Designing a minibinder for large ribosomal subunit protein mL44

The target is large ribosomal subunit protein mL44 from Pleocyemata.

Target sequence: MSTCQAVMSGWNYDAELYAFGKRLQEEFDGDALREALTDASYITKEMQRQQELGVSDPGLAMSNNKELAAKGETLITQYCFGYLRAALPLLPEEGISALVDYLLSEDVMSAVGYGIGLRDLILCEEHPPSSSTMARCFHAVVGALSVSSPALQCQAFVRDFVVAQLVGKDIDAIWKVENPMGVLADILHQSGQGEPEPRLIFQSGQETLQAVYHVGVYSDKKFMGSGYGETVETAVKEAAHDVLRKLFQITDSANPLPFGKDADVLPLKTEASVSLDNWSIDKTKNIISC

Starting binder sequence: GRRDFEDAEEFEEYYRETDPEAYYYLRYVQSLYDLAREEGGPGWFIVYMERVAERDEELFDYAFEFFERFFDRDDEIYEEVREALEEIRDFRRR

The predicted pose of the binder on its target:
């Protein structure tokens, strides 16, 4: 199908931009949307072409998307922090930051941009657009929406297209706690509880290449979680991660991220969540506000 | 009445002539589904369809019908998506 050059064909481009807004259920200011989709490389090439045709004062009416992209990136970042802090109140700030970094990564931003159909609409020199160009254009589309629509509708767009990239993802896989037993020990100490004690529950296949170890973690003789691994060390780490996942309420039994009307009542939080260094069971349970 | 279409091309051609906005929308829905299938994650597609159902139930119904009739039932995510879309429709009719 079409390239960036195909979308530069006169009246068809205006029709494509109209269709774009309609299929996303959003209303864009036409000039803002065009600006968001105009990469600097396109303007540079067009200015060179006009100069080569002998235009002594080439038109400078075109604006590239740099300013809108910066605005959009800021809005996405601020919203994702506010949303995730509120939606995941027991997740430490380090985990919140890891999720935001994931969502704002070039890979995710470009995938969303492709998914909403930007490939054929971007005005740029490179064909197809690079992942960097696509990500910047998606940021700029959010920036354009922010000057076209009420803030709440722009936030809903970011929620529904960016935060949604976490649905079905294992949060524990996105945020890697390097020393989970050490973190767990600190949390238990700060909570006035006993040191974590790993115990081998059982093992099978230890005389084969398919050895499996099952380790449980206990504090004050109370079971907290367990994990499996091909070595005892791996099983201990997985058991510690299991305990942390339960404490931070990012397991399968945790409430899913809210969308739609459920998200409308979620009060965004600008204050940073508790850090791992200050995380304790008693203090953070009071934050839930049940 | 339900309209009888033998394949996706006939379905799309009908809407291209009678309701071009629905046609472009259905093309977009298929593109999003294909991306979700390739990335192995149906969840954000389901969130998108829930967004559509909230804002325009008629478009949601067209897209769900198109999905049920013409998307590949052998896709790894098909049944998860179908069940989710069915729940969205049933919730909104209450």
């Amino acid at each position: 199908m079409s390239t960036c050059q195909a979308v530069m064909s006169g009246w068809n481009y205006d029709a494509e931009l109209y269709a774009f807004g309609k299929r996303l259920q959003e209303e864009f200011d036409g000039d803002a949307l065009r600006e968001a989709l105009t990469d600097a490389s396109y303007i540079t090439k067009e200015m060179q072409r006009q100069q080569e045709l002998g235009v002594s004062d080439p038109g400078l009416a075109m604006s590239n998307n740099k300013e809108l992209a910066a605005k959009g990136e800021t809005l996405i970042t601020q919203y994702c922090f506010g949303y995730l802090r509120a939606a995941l109140p027991l997740l430490p700030e380090e985990g919140i930051s890891a999720l935001v970094d994931y969502l704002l990564s070039e890979d995710v931003m470009s995938a969303v941009g492709y998914g909403i159909g930007l490939r054929d609409l971007i005005l740029c020199e490179e064909h197809p657009p690079s992942s960097s160009t696509m990500a910047r254009c998606f940021h700029a589309v959010v920036g354009a929406l922010s000057v076209s629509s009420p803030a709440l509708q722009c936030q809903a767009f970011v929620r529904d297209f960016v935060v949604a990239q976490l649905v079905g993802k294992d949060i524990d896989a996105i945020w890697k706690v390097e020393n989970p037993m050490g973190v767990l020990a600190d949390i238990l100490h700060q909570s006035g509880q006993g040191e974590p004690e790993p115990r081998l529950i059982f093992q099978s296949g230890q005389e084969t290449l398919q050895a499996v170890y099952h380790v449980g973690v206990y504090s004050d003789k109370k079971f907290m979680g367990s994990g499996y691994g091909e070595t005892v060390e791996t099983a201990v780490k997985e058991a510690a991660h299991d305990v942390l996942r339960k404490l931070f309420q990012i397991t399968d039994s945790a409430n899913p991220l809210p969308f739609g009307k459920d998200a409308d009542v979620l009060p965004l939080k600008t204050e940073a969540s508790v850090s791992l260094d200050n995380w304790s069971i008693d203090k953070t349970k009071n934050i839930i506000s049940c | 009445g339900r309209r009888d279409f033998e394949d996706a091309e006939e379905f799309e051609e009908y809407y291209r002539e009678t309701d071009p906005e629905a046609y472009y929308y259905l093309r977009y829905v298929q593109s999003l589904y294909d991306l979700a299938r390739e990335e192995g994650g149906p969840g954000w597609f389901i969130v998108y369809m829930e967004r559509v159902a909230e804002r325009d139930e008629e478009l949601f119904d067209y897209a769900f019908e198109f999905f049920e009739r013409f998307f590949d039932r052998d896709d790894e995510i098909y049944e998860e998506v179908r069940e989710a879309l069915e729940e969205i429709r049933d919730f909104r009719r209450r």

All structures and binding effects described here are computed, not measured.

What happens with Gly41→Asn, in a loop of the starting binder?

Prediction: The candidate ranks far higher and becomes the current lead. Glycine has no lasting contact, whereas asparagine hydrogen-bonds to the backbone of target Val167. Binder Tyr28 also gains a hydrogen bond to the backbone of target Gly115. Replacing flexible glycine may help by steadying the loop beside the target.

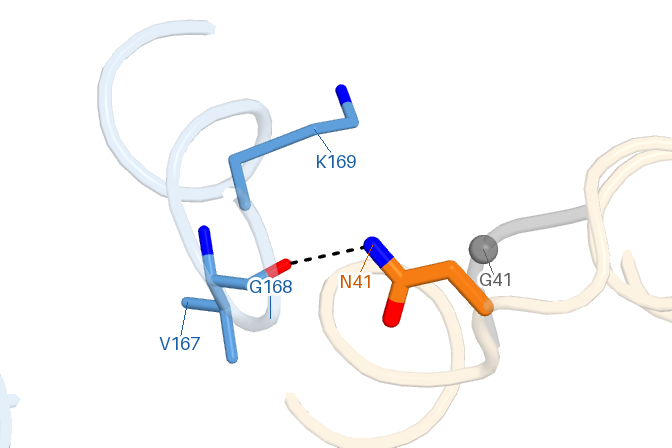
Gly41→Asn near target Val167, Gly168 and Lys169, with the old residue gray, the new one orange and target residues blue. Each close-up shows one of several predicted models, with close polar atoms joined by dashes; the text counts only contacts that most of the models share.

How does Tyr28→Gln/Glu39→Trp, in the binder's second helix, fare?

Prediction: The calculation strongly disfavors the pair, so the lead stands. Gln28 keeps the Gly115 bond and hydrogen-bonds to target Arg23, but loses tyrosine's packing against target Leu24. Binder Tyr48 also loses its bond to the Arg23 backbone. Unlike glutamate, Trp39 rests on target Asp107, Val108 and Ala111. Taking a ring from a hydrophobic patch may be costly, though either swap could be responsible.

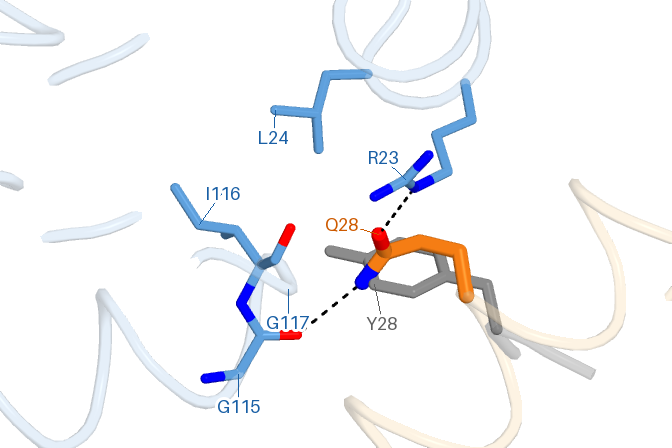
Tyr28→Gln beside target Arg23, Leu24, Gly115 and Ile116.

What about Tyr28→Phe/Arg92→Tyr, which alters the second and fifth helices?

Prediction: This pair is predicted to boost binding and is carried forward. Phe28 gives up the Gly115 bond but keeps a ring against target Arg23, Leu24 and Ile116. Where arginine had no stable partner, Tyr92 lies against target Lys261 and hydrogen-bonds to its backbone. Binder Glu50 and Glu54 also settle against target Gly260. Neither swap can be credited alone.

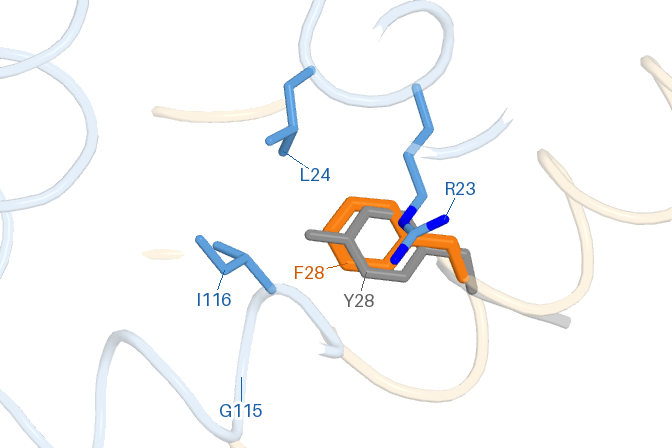
Tyr28→Phe beside target Arg23, Leu24, Gly115 and Ile116.

What does the smaller side chain of Tyr25→Val do in the second helix?

Prediction: The swap is favored by the calculation and joins the lead. Tyrosine only grazes target Arg23, and valine only grazes target Lys22, Arg23 and Gln25. However, neighboring binder Tyr24 now nestles against target Tyr18, Ala19 and Lys22, perhaps because the smaller residue lets it approach.

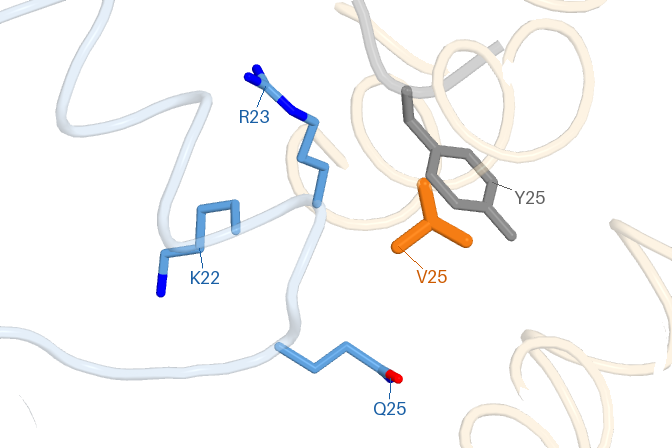
Tyr25→Val near target Lys22, Arg23 and Gln25.

Where does Val52→Leu/Arg55→Ser, in the third helix, place the design?

Prediction: It ranks about level with the current lead and is not kept. Leucine meets target Gln25 more fully than valine does. Serine hydrogen-bonds to that glutamine but lacks arginine's salt bridge to target Glu26, so gains and losses may cancel.

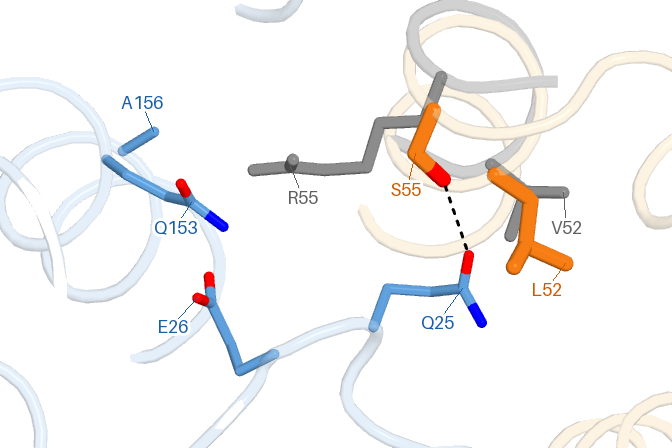
Val52→Leu/Arg55→Ser with target Gln25, Glu26, Gln153 and Ala156.

What follows from adding a ring to the same helix with Gly43→Phe?

Prediction: The swap is predicted to diminish binding and is dropped. Glycine just brushes target Val167, while phenylalanine presses against Val167 and Gly168. Meanwhile, binder Asn41 loses its hydrogen bond and binder Arg55 its salt bridge. The added bulk may disturb how the binder sits.

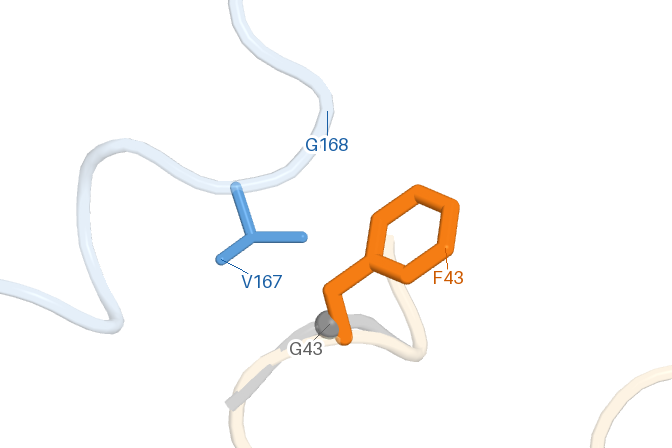
Gly43→Phe beside target Val167 and Gly168.

How does the binder's loop respond to Asn41→Val?

Prediction: Valine is predicted to be tolerated, with little change, and Asn41 stays. The hydrogen bond to target Val167 disappears, leaving light contact with Val167 and Lys169. The earlier gain here may therefore owe more to replacing glycine than to that bond.

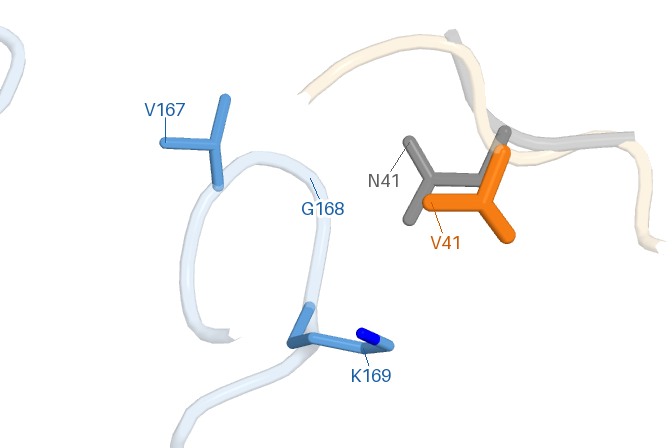
Asn41→Val near target Val167, Gly168 and Lys169.

What is the effect of Trp44→Asn, in the third helix?

Prediction: This swap is predicted to be severely damaging and is discarded. Tryptophan fits among target Val112, Gly115, Ile116, Phe161, Ala164 and Gln165, and hydrogen-bonds to the backbone of target Asp160. The candidate cannot be placed reliably, so its contacts are unknown. Small, polar asparagine probably cannot fill this largely hydrophobic site.

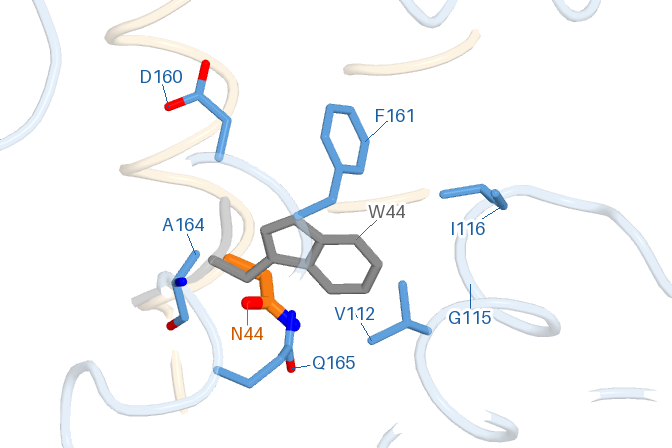
Trp44→Asn laid onto the lead's pose, with target residues including Val112, Ile116, Phe161 and Ala164.

Does adding a hydroxyl with Phe91→Tyr, in the fifth helix, matter?

Prediction: The ranking hardly moves, and the lead keeps Phe91. Both rings lie against target Lys261. Tyrosine also contacts and hydrogen-bonds to target Asp262, with no evident benefit.

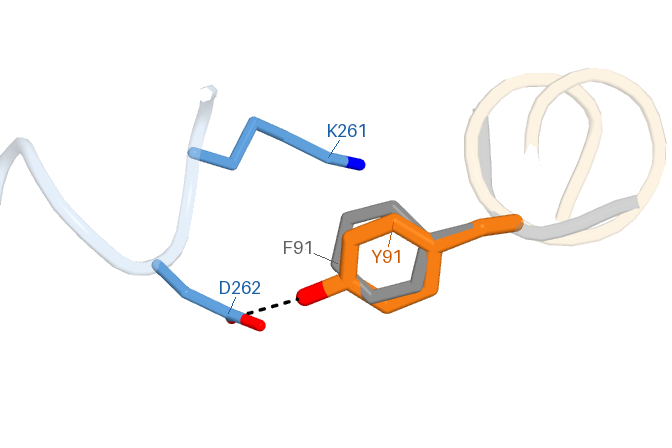
Phe91→Tyr beside target Lys261 and Asp262.

What comes of removing a second-helix side chain with Glu21→Gly?

Prediction: The calculation is essentially neutral, leaving the lead unchanged. Either residue only skims target Lys22, which suggests that this position contributes little to the interface.

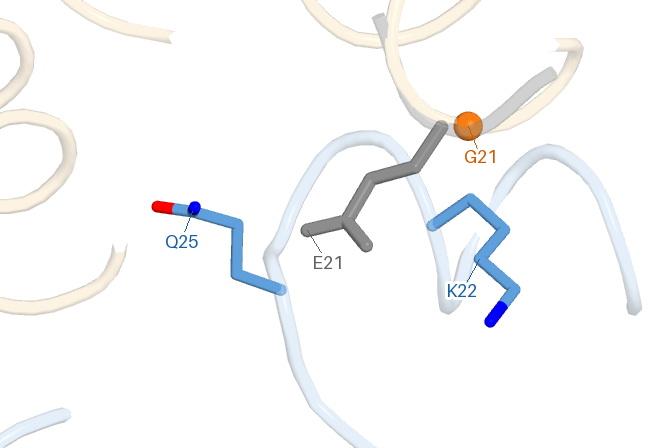
Glu21→Gly near target Lys22 and Gln25.

How does the third helix take Glu50→Pro/Arg51→Ala?

Prediction: The candidate ranks far lower and is set aside. In the lead, Glu50 rests on target Phe259 and Gly260. Arg51 forms salt bridges with target Glu26 and Asp160, hydrogen-bonds to the backbone of target Leu24 and leans on target Phe161. No dependable binding arrangement emerges after the swaps. Alanine cannot supply arginine's polar network and proline can distort a helix, so both may contribute.

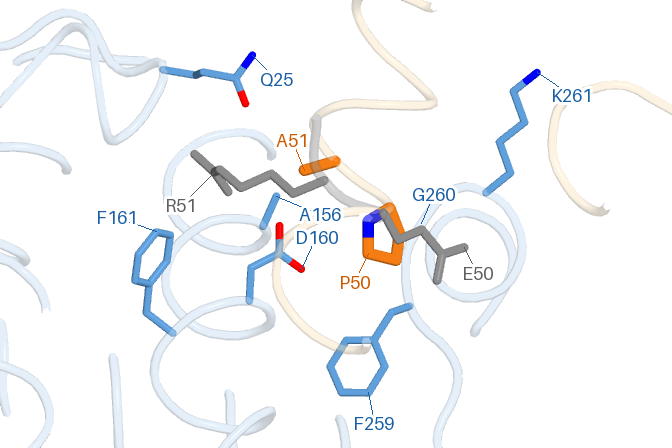
Glu50→Pro/Arg51→Ala laid onto the lead's pose, with target residues including Asp160, Phe161, Phe259 and Gly260.

And what of Arg51→Leu/Glu57→Leu, in the third and fourth helices?

Prediction: The pair is predicted to diminish binding sharply and is not adopted. Again the binder's placement is uncertain. Leucine offers hydrophobic bulk but no charge for target Glu26 and Asp160. Since binder Glu57 has no persistent target contact, position 51 is the likelier cause, although this pair cannot establish that.

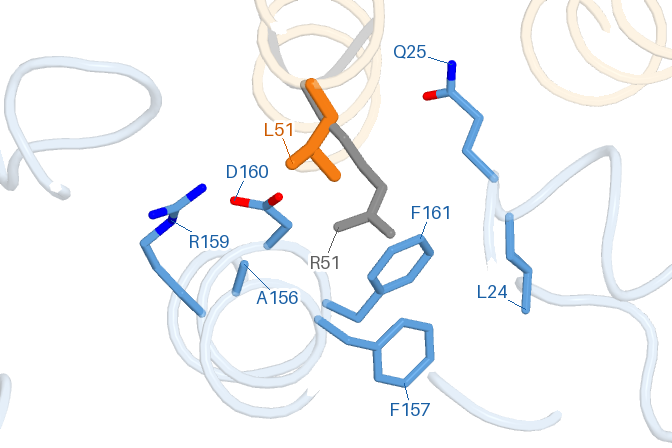
Arg51→Leu laid onto the lead's pose, with target residues including Leu24, Asp160 and Phe161.

What if Glu54→Asp shortens an acidic side chain in the third helix?

Prediction: The candidate ranks about the same, so Glu54 remains. Aspartate loses the salt bridge to target Arg159 while staying against target Gly260 and near the like charge of target Asp264. That bridge appears dispensable.

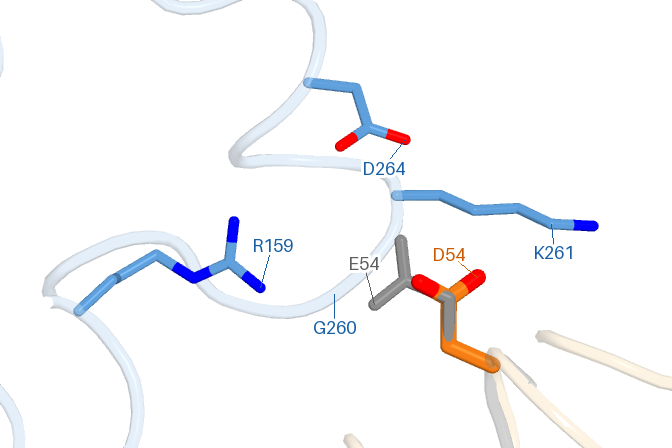
Glu54→Asp with target Arg159, Gly260 and Asp264.

How does trading a ring for a charge, Phe91→Arg, compare?

Prediction: It is predicted to be tolerated without a clear gain and is not retained. Packing against target Lys261 gives way to a backbone hydrogen bond with that residue, so a ring seems optional here.

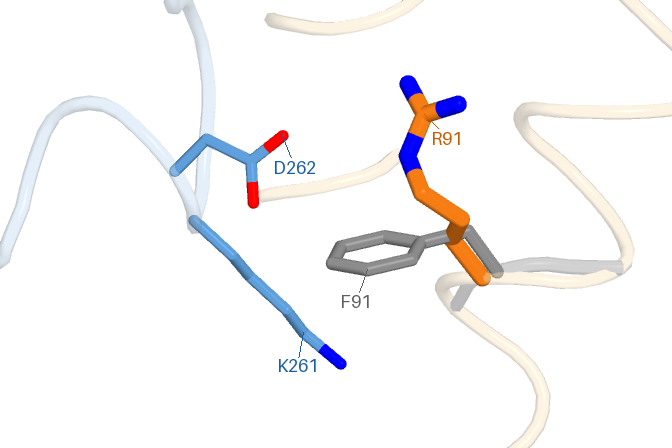
Phe91→Arg beside target Lys261 and Asp262.

Does Glu39→Asp, in the second helix, shift the ranking?

Prediction: The swap is neither favored nor disfavored, and the lead holds. Neither acidic side chain engages the target consistently, which probably explains the indifference.

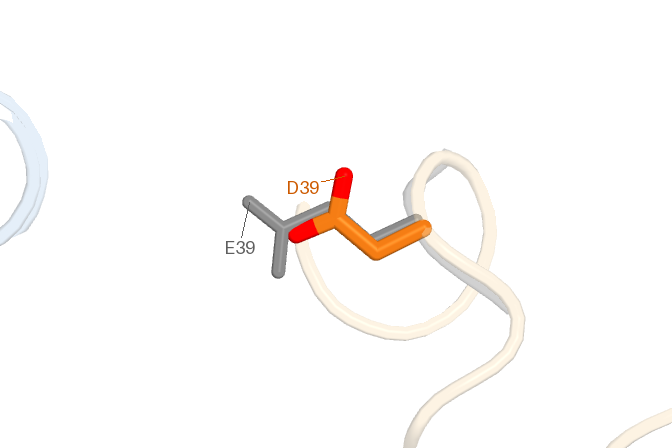
Glu39→Asp, with no target residue close enough to be drawn.

What happens when Glu54→Asn removes a negative charge?

Prediction: The result is roughly a tie, and the lead is kept. Asparagine still touches target Gly260, loses the Arg159 salt bridge and hydrogen-bonds to target Asp264, whose charge could repel glutamate. Together with the aspartate candidate, this suggests a permissive position.

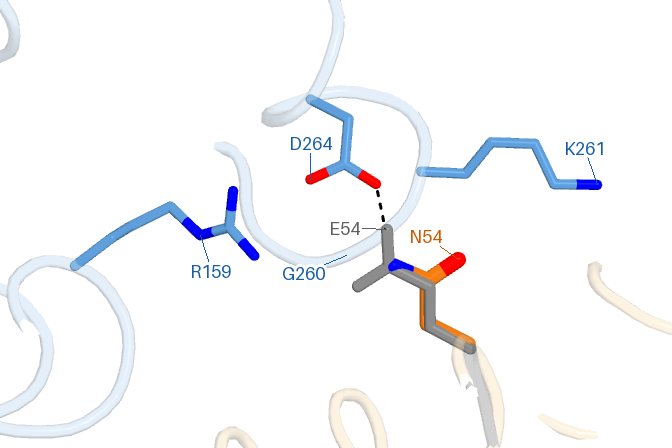
Glu54→Asn with target Arg159, Gly260 and Asp264.

What does Arg51→Leu do on its own?

Prediction: It is heavily disfavored by the calculation, and Arg51 stays. The binder adopts a different pose, with leucine against target Phe202 and arginine's links to target Leu24, Glu26, Asp160 and Phe161 gone. This swap alone is enough for a large drop, implying that arginine helps position the binder.

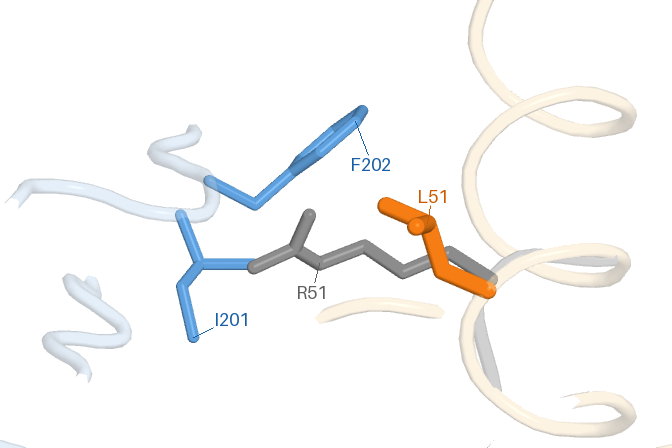
Arg51→Leu with the previous binder laid onto the new pose, near target Ile201 and Phe202.

The best design overall carries Tyr25→Val/Tyr28→Phe/Gly41→Asn/Arg92→Tyr. It ranks far above the start, and its interface is predicted with confidence.

Final binder sequence: GRRDFEDAEEFEEYYRETDPEAYYVLRFVQSLYDLAREEGNPGWFIVYMERVAERDEELFDYAFEFFERFFDRDDEIYEEVREALEEIRDFYRR

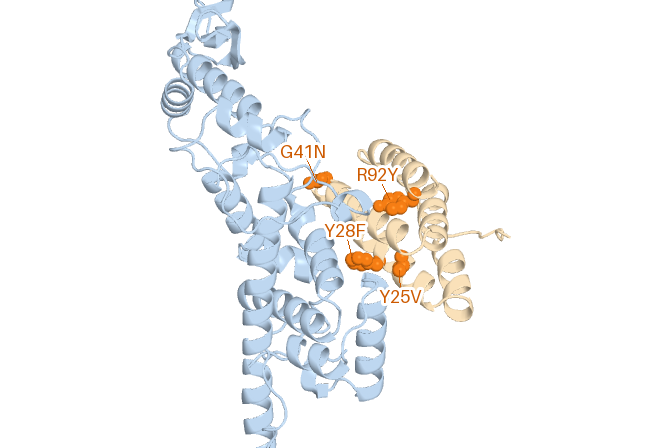
The final complex, with the target pale blue, the binder pale orange and side chains that differ from the start as orange spheres.

The predictions favor a binder anchored by its third helix, with large, aromatic Trp44 in the hydrophobic site around target Ile116 and Phe161, and positively charged Arg51 pairing with target Glu26 and Asp160. Binder Val47, Tyr48 and Glu50 add contacts, though none is tested alone.

Around this core, they favor asparagine or valine over glycine at binder position 41, and valine over tyrosine at 25, beside the packing ring of Tyr24. The aromatic residues Phe28 and Tyr92 are favored as a pair. Binder positions 21, 54 and 91 accept the alternatives tried, as does 39 with aspartate.

The calculations argue against a small polar residue at binder position 44, leucine at 51, a bulky ring at 43, and the pairs Tyr28→Gln/Glu39→Trp and Glu50→Pro/Arg51→Ala. Added contacts do not by themselves improve predicted binding, particularly when existing ones are lost.